Q: The target is a DUF2442 domain-containing protein from Alphaproteobacteria, possibly just one domain of it: MSISAESVRFDQDQMWVSLSDGRVLGVPLAWFPRLMGASQAEREAVEISAFGLHWEGLDEDVSVAGLLSGRGDAGGIGGEAA

The starting binder is an antibody Fv: VH: QVQLQESGPGLVEPSGTLSLTCAVSGGSINSNYKETWVRQTPGTGLEWIGEIYYSGSTKYNPSLKSRVTISVDKSKNQFSLKLSSVIAADTAAYYCARRERPGYGYEYWGQGTLVTVSS VL: DIQMTQSPSSLSASVGDRVSITCRASQNIYNYLNWYQQKPGKAPKLLINAASSLESGVPSRVSGSGSGTDFTLTISSLQSEDFATYYCQQTFTTPKTFGQGTKVEIK

Backbone model:
Amino acid sequence: MSISAESVRFDQDQMWVSLSDGRVLGVPLAWFPRLMGASQAEREAVEISAFGLHWEGLDEDVSVAGLLSGRGDAGGIGGEAA
Amino acid sequence: QVQLQESGPGLVEPSGTLSLTCAVSGGSINSNYKETWVRQTPGTGLEWIGEIYYSGSTKYNPSLKSRVTISVDKSKNQFSLKLSSVIAADTAAYYCARRERPGYGYEYWGQGTLVTVSS
Amino acid sequence: DIQMTQSPSSLSASVGDRVSITCRASQNIYNYLNWYQQKPGKAPKLLINAASSLESGVPSRVSGSGSGTDFTLTISSLQSEDFATYYCQQTFTTPKTFGQGTKVEIK
Repeated sequence: MSISAESVRFDQDQMWVSLSDGRVLGVPLAWFPRLMGASQAEREAVEISAFGLHWEGLDEDVSVAGLLSGRGDAGGIGGEAA
Repeated sequence: QVQLQESGPGLVEPSGTLSLTCAVSGGSINSNYKETWVRQTPGTGLEWIGEIYYSGSTKYNPSLKSRVTISVDKSKNQFSLKLSSVIAADTAAYYCARRERPGYGYEYWGQGTLVTVSS
Repeated sequence: DIQMTQSPSSLSASVGDRVSITCRASQNIYNYLNWYQQKPGKAPKLLINAASSLESGVPSRVSGSGSGTDFTLTISSLQSEDFATYYCQQTFTTPKTFGQGTKVEIK
């Protein structure tokens, strides 16, 4: 069974991704420079799919599998946190 | 296995329109991918032309934006390039390519097609 | 436009050599940097995504490193199939520009 994102919310420094298995991941926005530099409205314009979070307007993608492995598959700075 | 194949005329007269189609097989044009055109010459190297998302949303190289149109036909599983008002400097090998979201590199490329601009 | 400058433009090497190719961006592109290999008459082949992520099917002797403006592609023990031209590409902003290429030739 693959784990998927169900929702996401944002605060000043992080996004909080609710997962299908009941976990909530705190993900630093600094891992994704295009998200870090975006307005709240731009961050909230997210498409959630079976494999991740997608921002057409920012040309940014965040893989749930990458977040769970500790790496940002969409070209972010992720993968340092365990 | 996903395969991309360019097709179209190899010779275009100056001031005419270069028109190419990329057929996608072994997969579909959908929300998982971005479809791209790149061209190459010995003198200018690799040049990104632009990309299209399955929704029809496009991004273009500003140097070509006034002359370029990229479009998608999901029912035919194809995307296309039109470059108007062509000049000799538009002579190049043209590649279609595809990237999988959440990556940024182009994993799939067509074999390329040479287009010559000459009278 | 972000300029991508590769060094060297060409190099000669023997099978078994360790080679390194650098790519410099004219501004911070974080890790939005890809590496491609191209052989004559063929399309480019993606090797490295996001500065350091090795693509499926690419041998482990190939690696990428760096962030910001300075990036390196390293081949730790050159094989006969590695003689090709290598390109970096930034994808941080439009247009998604390529480096001019580095040709790796047999010595």

Where do they meet?

A: The site spans target strands carrying Glu47, His54, Asp59, Glu60 and Asp61, helical residues including Pro33, Arg34 and Glu56, and loop residues such as Phe51 and Gly75. Heavy Lys34, heavy Arg99 and light Lys96 all form salt bridges with target Asp59, while light-chain aromatic rings rest against target Pro33 and Arg34.

All structures and effects on binding here are computed, not measured. Numbering runs sequentially along each chain, not by an antibody scheme.

Q: What does light S53Y do?

A: Light Ser53, in CDR-L2, has no lasting contact with the target, and predicted affinity stays about level when it is replaced. The tyrosine lies against target Arg71, Gly79, Glu80 and Ala81 and hydrogen-bonds to Asp73. This glycine-rich end of the target may be too flexible to reward extra contact. The starting design remains the current lead.

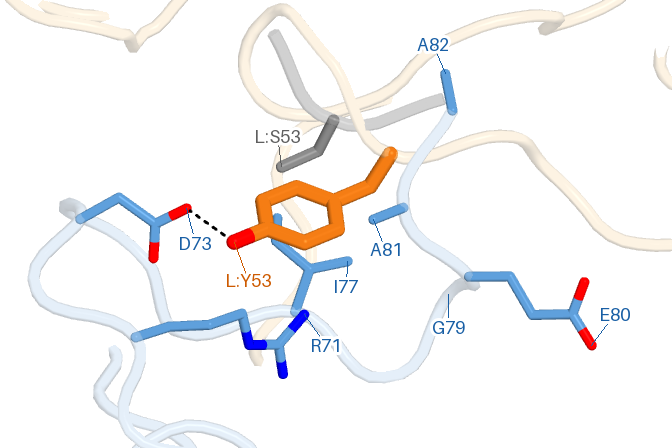
Light S53Y near target Arg71, Asp73 and Glu80, with the old side chain in gray, the new one in orange and target residues in blue. Each close-up shows one of several predicted models, with close polar atoms joined by dashes; the text follows the consensus of the predictions, so the two can differ.

Q: What about heavy P102F?

A: Heavy Pro102, in CDR-H3, sits against target Phe51 and Asp61. The substitution is a predicted gain, and this design becomes the current lead. The binder shifts, and the phenylalanine keeps both contacts while reaching target Gly52, His54, Val62, Ser63, Gly78 and Gly79. A broad ring may suit this strand surface, though removing proline's constraint on the loop could also explain the gain.

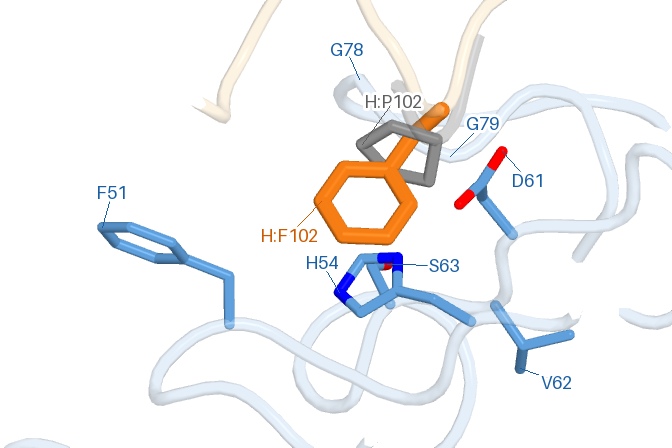
Heavy P102F with target Phe51, His54, Asp61, Val62 and Ser63.

Q: How does heavy R101N fare?

A: Heavy Arg101, in the same loop, forms salt bridges with target Glu47 and Asp61 and a hydrogen bond with His54. With asparagine there, the design is less likely to bind, by the model, and is set aside. The pose moves, the new side chain touches only target Asp61, and heavy Phe102 loses contact with target His54. A short, neutral amide probably cannot replace arginine's reach and charge.

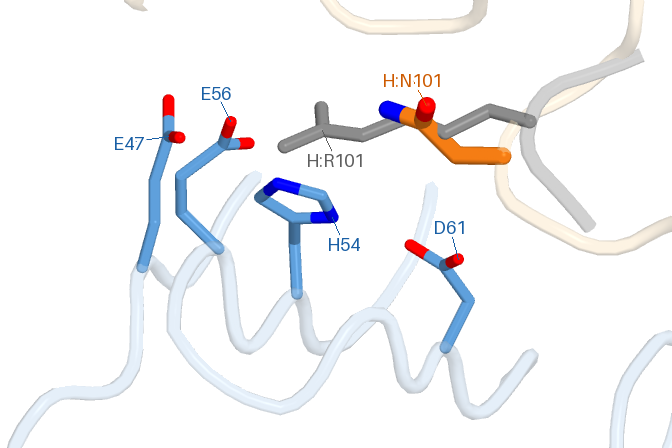
Heavy R101N with target Glu47, His54, Glu56 and Asp61.

Q: And heavy F102S?

A: Heavy Phe102 covers the target patch around Phe51, His54 and Asp61 to Ser63. The calculation rates serine about equally, so the current lead keeps phenylalanine. In an altered pose, serine contacts only target Asp61, while heavy Tyr53 and Ser57 settle against target His54 and Glu56, respectively. Those contacts may compensate, or the earlier gain may owe more to losing proline than to adding a ring.

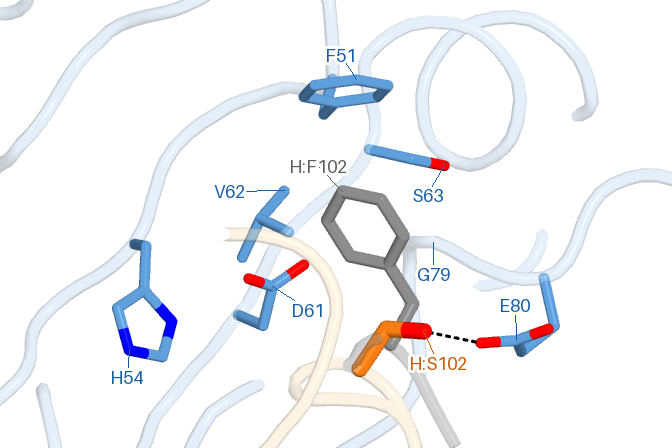
Heavy F102S with target Phe51, His54, Asp61 and Ser63.

Q: What happens with light K96F?

A: Light Lys96, in CDR-L3, pairs with target Asp59, though it also lies near the positive charge of target Arg34. Predicted affinity decreases sharply, and the lysine stays. The model cannot place this binder reliably, so there are no new contacts to describe. Losing the salt bridge is a plausible cause, as is crowding by the ring.

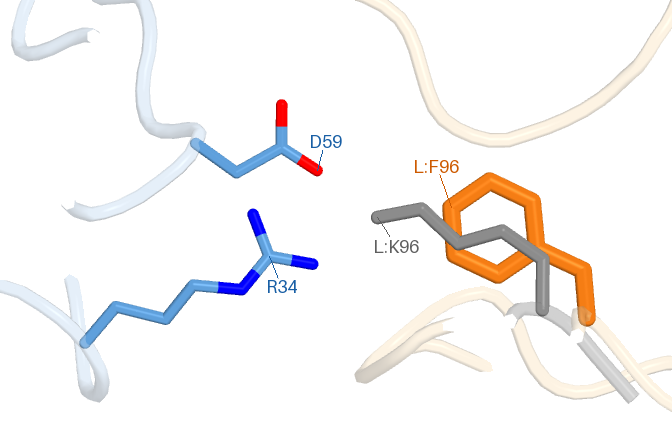
Light K96F with target Arg34 and Asp59.

Q: What does the model make of light Y30F?

A: Light Tyr30, in CDR-L1, leans on target Pro33. Predicted binding is essentially unchanged, and the substitution is not carried forward. Phenylalanine meets the same proline, which suggests that the ring makes the contact and the hydroxyl adds little.

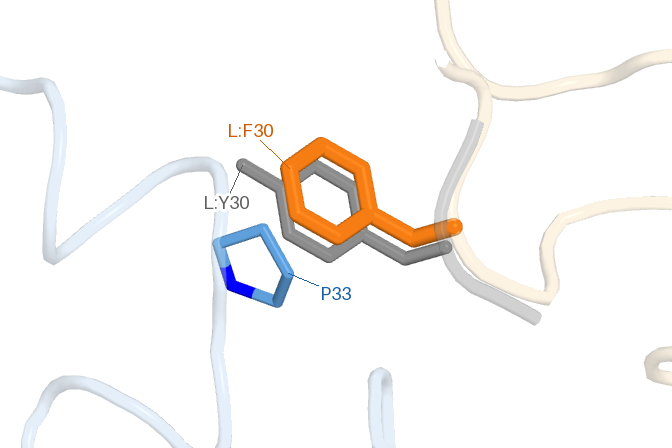
Light Y30F with target Pro33.

Q: How about light K96Y?

A: This replaces the light-chain lysine that bridges to target Asp59 near Arg34. The result is a large predicted loss, and the current lead stands. Again, no dependable pose emerges. A hydroxyl evidently does not rescue an aromatic ring here, consistent with a need for positive charge, a slimmer side chain or both.

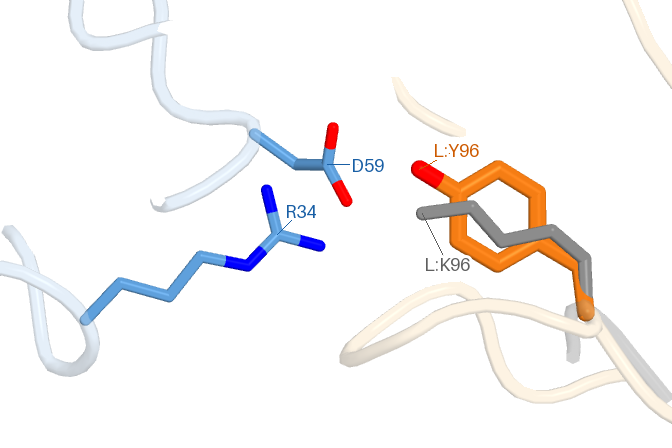
Light K96Y with target Arg34 and Asp59.

Q: What if heavy K59F and heavy G103S are made together?

A: Heavy Lys59, in CDR-H2, forms a salt bridge with target Glu56, hydrogen-bonds to its backbone and touches target Asp59. Heavy Gly103, in CDR-H3, has no persistent contact. The pair is favored by the calculation, and both substitutions join the current lead.

Heavy Phe59 only grazes target Glu56, and heavy Ser103 finds no steady partner, but the binder repositions. Heavy Lys34 gains a salt bridge to target Asp61, and heavy Tyr53 and Ser55 gain hydrogen bonds to target Asp59 and Glu56, respectively. Light Lys96 is no longer close to target Arg34, while heavy Arg101 gives up its bridge to target Glu47. The benefit may come from this rearranged polar network, and neither substitution can be credited alone.

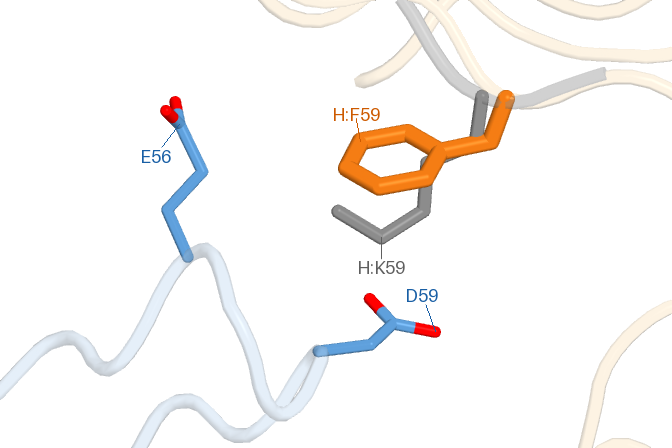
Heavy K59F with target Glu56 and Asp59.

Q: What comes of heavy F102N with light T91E?

A: Heavy Phe102 lies across the target strands, and light Thr91, in CDR-L3, hydrogen-bonds through its backbone to target Arg34. Predicted affinity decreases, so neither substitution is kept. The pose changes, and the asparagine merely brushes target Asp61. The glutamate retains the backbone bond but brings negative charge close to target Asp59. Among other losses, heavy Lys34 no longer bridges to target Asp61. Repulsion and reduced packing could both contribute.

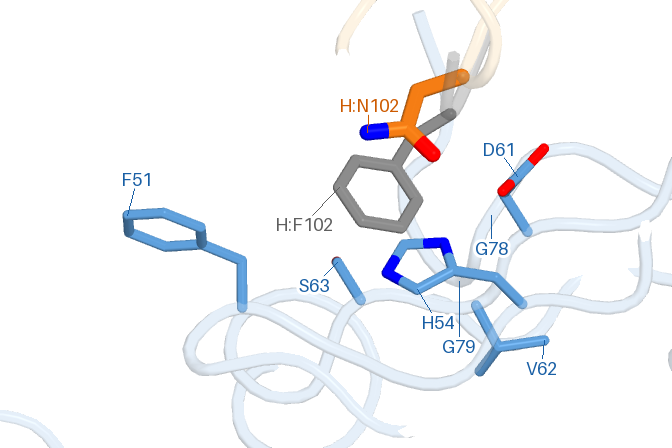
Heavy F102N with target Phe51, His54, Asp61 and Val62.

Q: What is the effect of light Y32Q?

A: Light Tyr32, in CDR-L1, rests on target Pro33 and Arg34 and hydrogen-bonds to Glu60. The design is about as likely to bind, by the model, and the current lead keeps tyrosine. Glutamine makes only glancing contact with target Trp31 and Arg71. As the binder moves, CDR-H2 gains packing against target His54, Glu56 and Asp59, while heavy-chain hydrogen bonds to target His54 and Asp59 disappear. The contacts do not clearly explain why so much change costs so little.

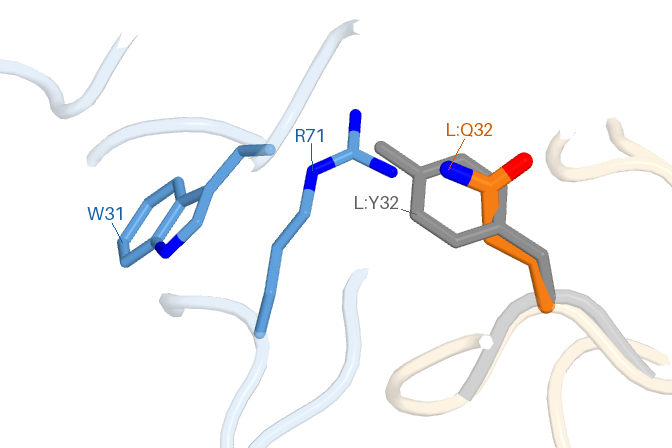
Light Y32Q with target Trp31 and Arg71, the old binder laid onto the new pose.

Q: And light N31Y, next door?

A: Light Asn31 hydrogen-bonds to the backbone of target Gly75 in the starting design, but has no stable contact in the current lead. Predicted affinity increases, making this design the current lead. The tyrosine hydrogen-bonds to the backbone of target Trp31 and fits against target Pro33 and Gly75. Its length probably lets it add packing and a polar anchor without disturbing the other contacts.

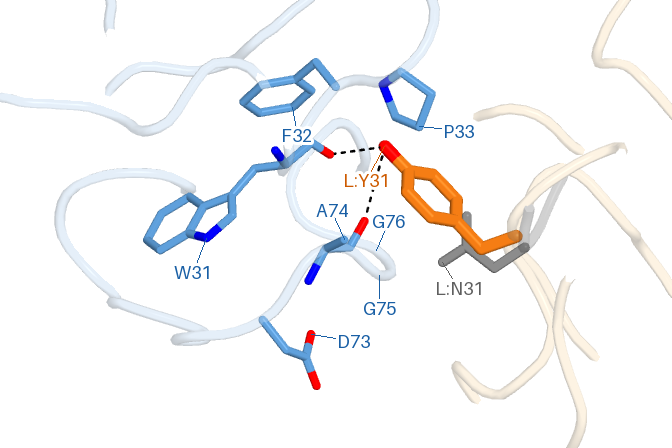
Light N31Y with target Trp31, Pro33 and Gly75.

Q: How do heavy F102T and light K96R do together?

A: Heavy Phe102 spans the strand patch, and light Lys96 pairs with target Asp59. The combination is strongly disfavored by the calculation and is dropped. Threonine touches just target Asp61 and Gly78. Arginine preserves the salt bridge but sits close to target Arg34. Since serine is tolerated at heavy position 102, suspicion falls on arginine's bulk and its repulsion from that neighbor. Threonine's branched side chain could also be at fault, and this design cannot separate the two.

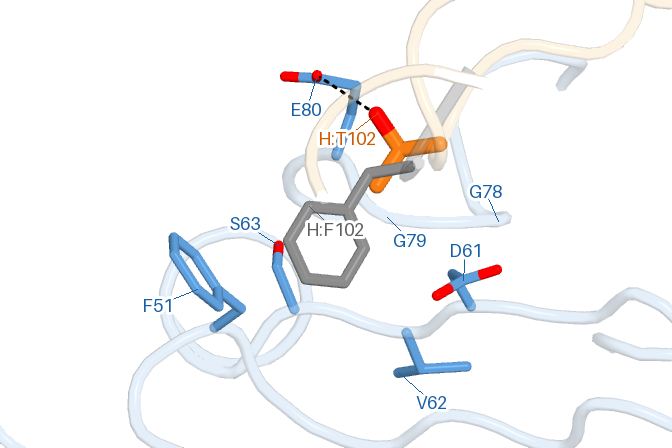
Heavy F102T with target Phe51, Asp61 and Gly78.

Q: What does light Y32R do?

A: Light Tyr32 still contacts target Pro33, Arg34 and Glu60. Arginine brings a steep predicted loss and is not adopted. It forms a salt bridge with target Glu60 but also approaches the like charge of target Arg34. The binder shifts, heavy Tyr104 loses its hold on target Glu60, and heavy Tyr53 loses its hydrogen bond to target Asp59. The repulsion and displaced contacts seem to outweigh the new bridge.

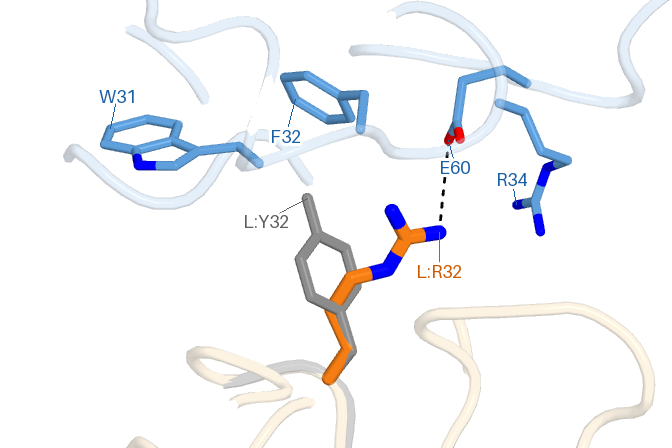
Light Y32R with target Trp31, Phe32, Arg34 and Glu60, the old binder laid onto the new pose.

Q: What about heavy R101Y with light Y31R?

A: Heavy Arg101 engages target His54 and Asp61, while light Tyr31 contacts target Trp31, Pro33 and Gly75. By the model, this design is less likely to bind, and the current lead is unchanged. In a shifted pose, heavy Tyr101 hydrogen-bonds to the backbone of target Phe51 and lies against that residue and target His54, Asp61 and Ser63, but it cannot form a salt bridge. Light Arg31 meets target Ala74 and Gly76 instead of the tyrosine's partners. Both substitutions remove side chains that look useful in earlier designs, so either could be responsible.

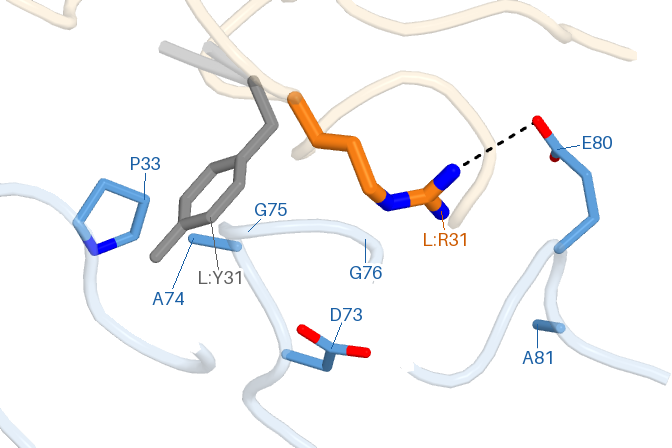
Light Y31R with target Pro33, Ala74, Gly75 and Gly76.

Q: How does light Y32D fare?

A: It removes the tyrosine that sits on target Pro33 and Arg34 and bonds to Glu60. Predicted affinity decreases greatly, so the tyrosine stays. Aspartate finds no lasting partner, the pose moves, and heavy Arg101 loses contact with target His54. With glutamine tolerated, charge is the likely difficulty: a position near both target Arg34 and Glu60 may be awkward for either sign.

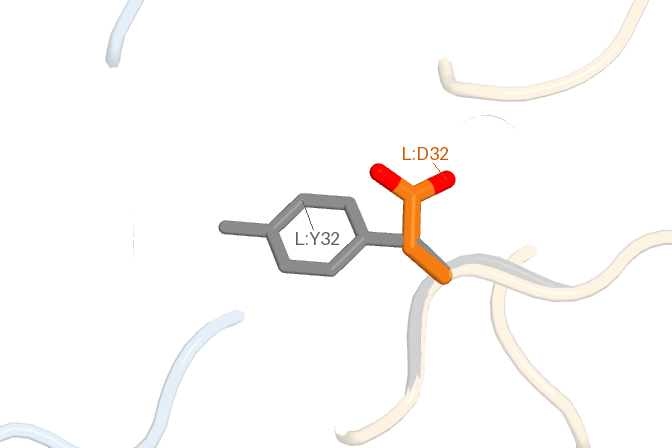
Light Y32D, the old binder laid onto the new pose, with no target residue near enough to be drawn.

Q: Which design comes out best overall?

A: The one carrying heavy K59F, P102F and G103S and light N31Y. The calculation favors it far above the start and predicts its interface with confidence. Its sequence is: VH: QVQLQESGPGLVEPSGTLSLTCAVSGGSINSNYKETWVRQTPGTGLEWIGEIYYSGSTFYNPSLKSRVTISVDKSKNQFSLKLSSVIAADTAAYYCARRERFSYGYEYWGQGTLVTVSS VL: DIQMTQSPSSLSASVGDRVSITCRASQNIYYYLNWYQQKPGKAPKLLINAASSLESGVPSRVSGSGSGTDFTLTISSLQSEDFATYYCQQTFTTPKTFGQGTKVEIK

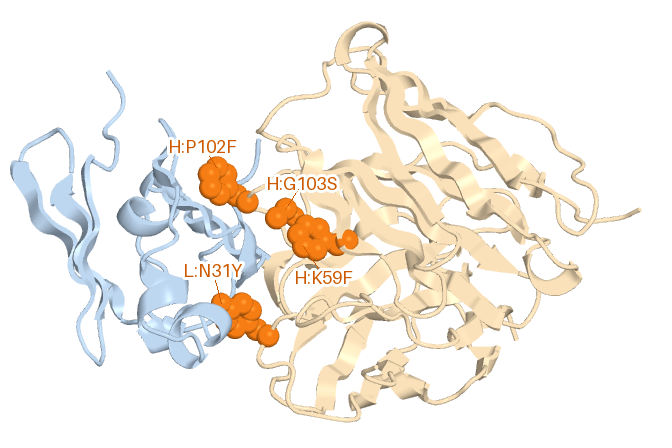
The whole final complex, with the target in pale blue, the binder in pale orange and side chains that differ from the start as orange spheres.

Q: What does this target want from a binder?

A: The predictions favor positive side chains facing its acidic strand residues: heavy Lys34, heavy Arg99 and light Lys96 at target Asp59, and heavy Lys34 and Arg101 at target Asp61. Around them, heavy Tyr53, Ser55, Ser57 and Tyr104 supply hydrogen bonds to the target's acidic residues. Of these positions, only light 96 and heavy 101 are probed by substitution, and they favor lysine and arginine, respectively.

Around target Pro33 and Arg34, the model favors uncharged light-chain residues: tyrosine at 31, tyrosine or phenylalanine at 30, and tyrosine or glutamine at 32, with the backbone of light 91 and 92 holding target Arg34. At heavy 102 it prefers phenylalanine to proline, though serine does about as well as phenylalanine. Heavy Phe59 and Ser103 are supported only as a pair.

The predictions argue against aromatic rings at light 96, either charge at light 32 and a short, neutral residue at heavy 101. More tentatively, they disfavor new like charges beside target Arg34 or Asp59. Added contact confined to the target's glycine-rich tail shows no predicted benefit.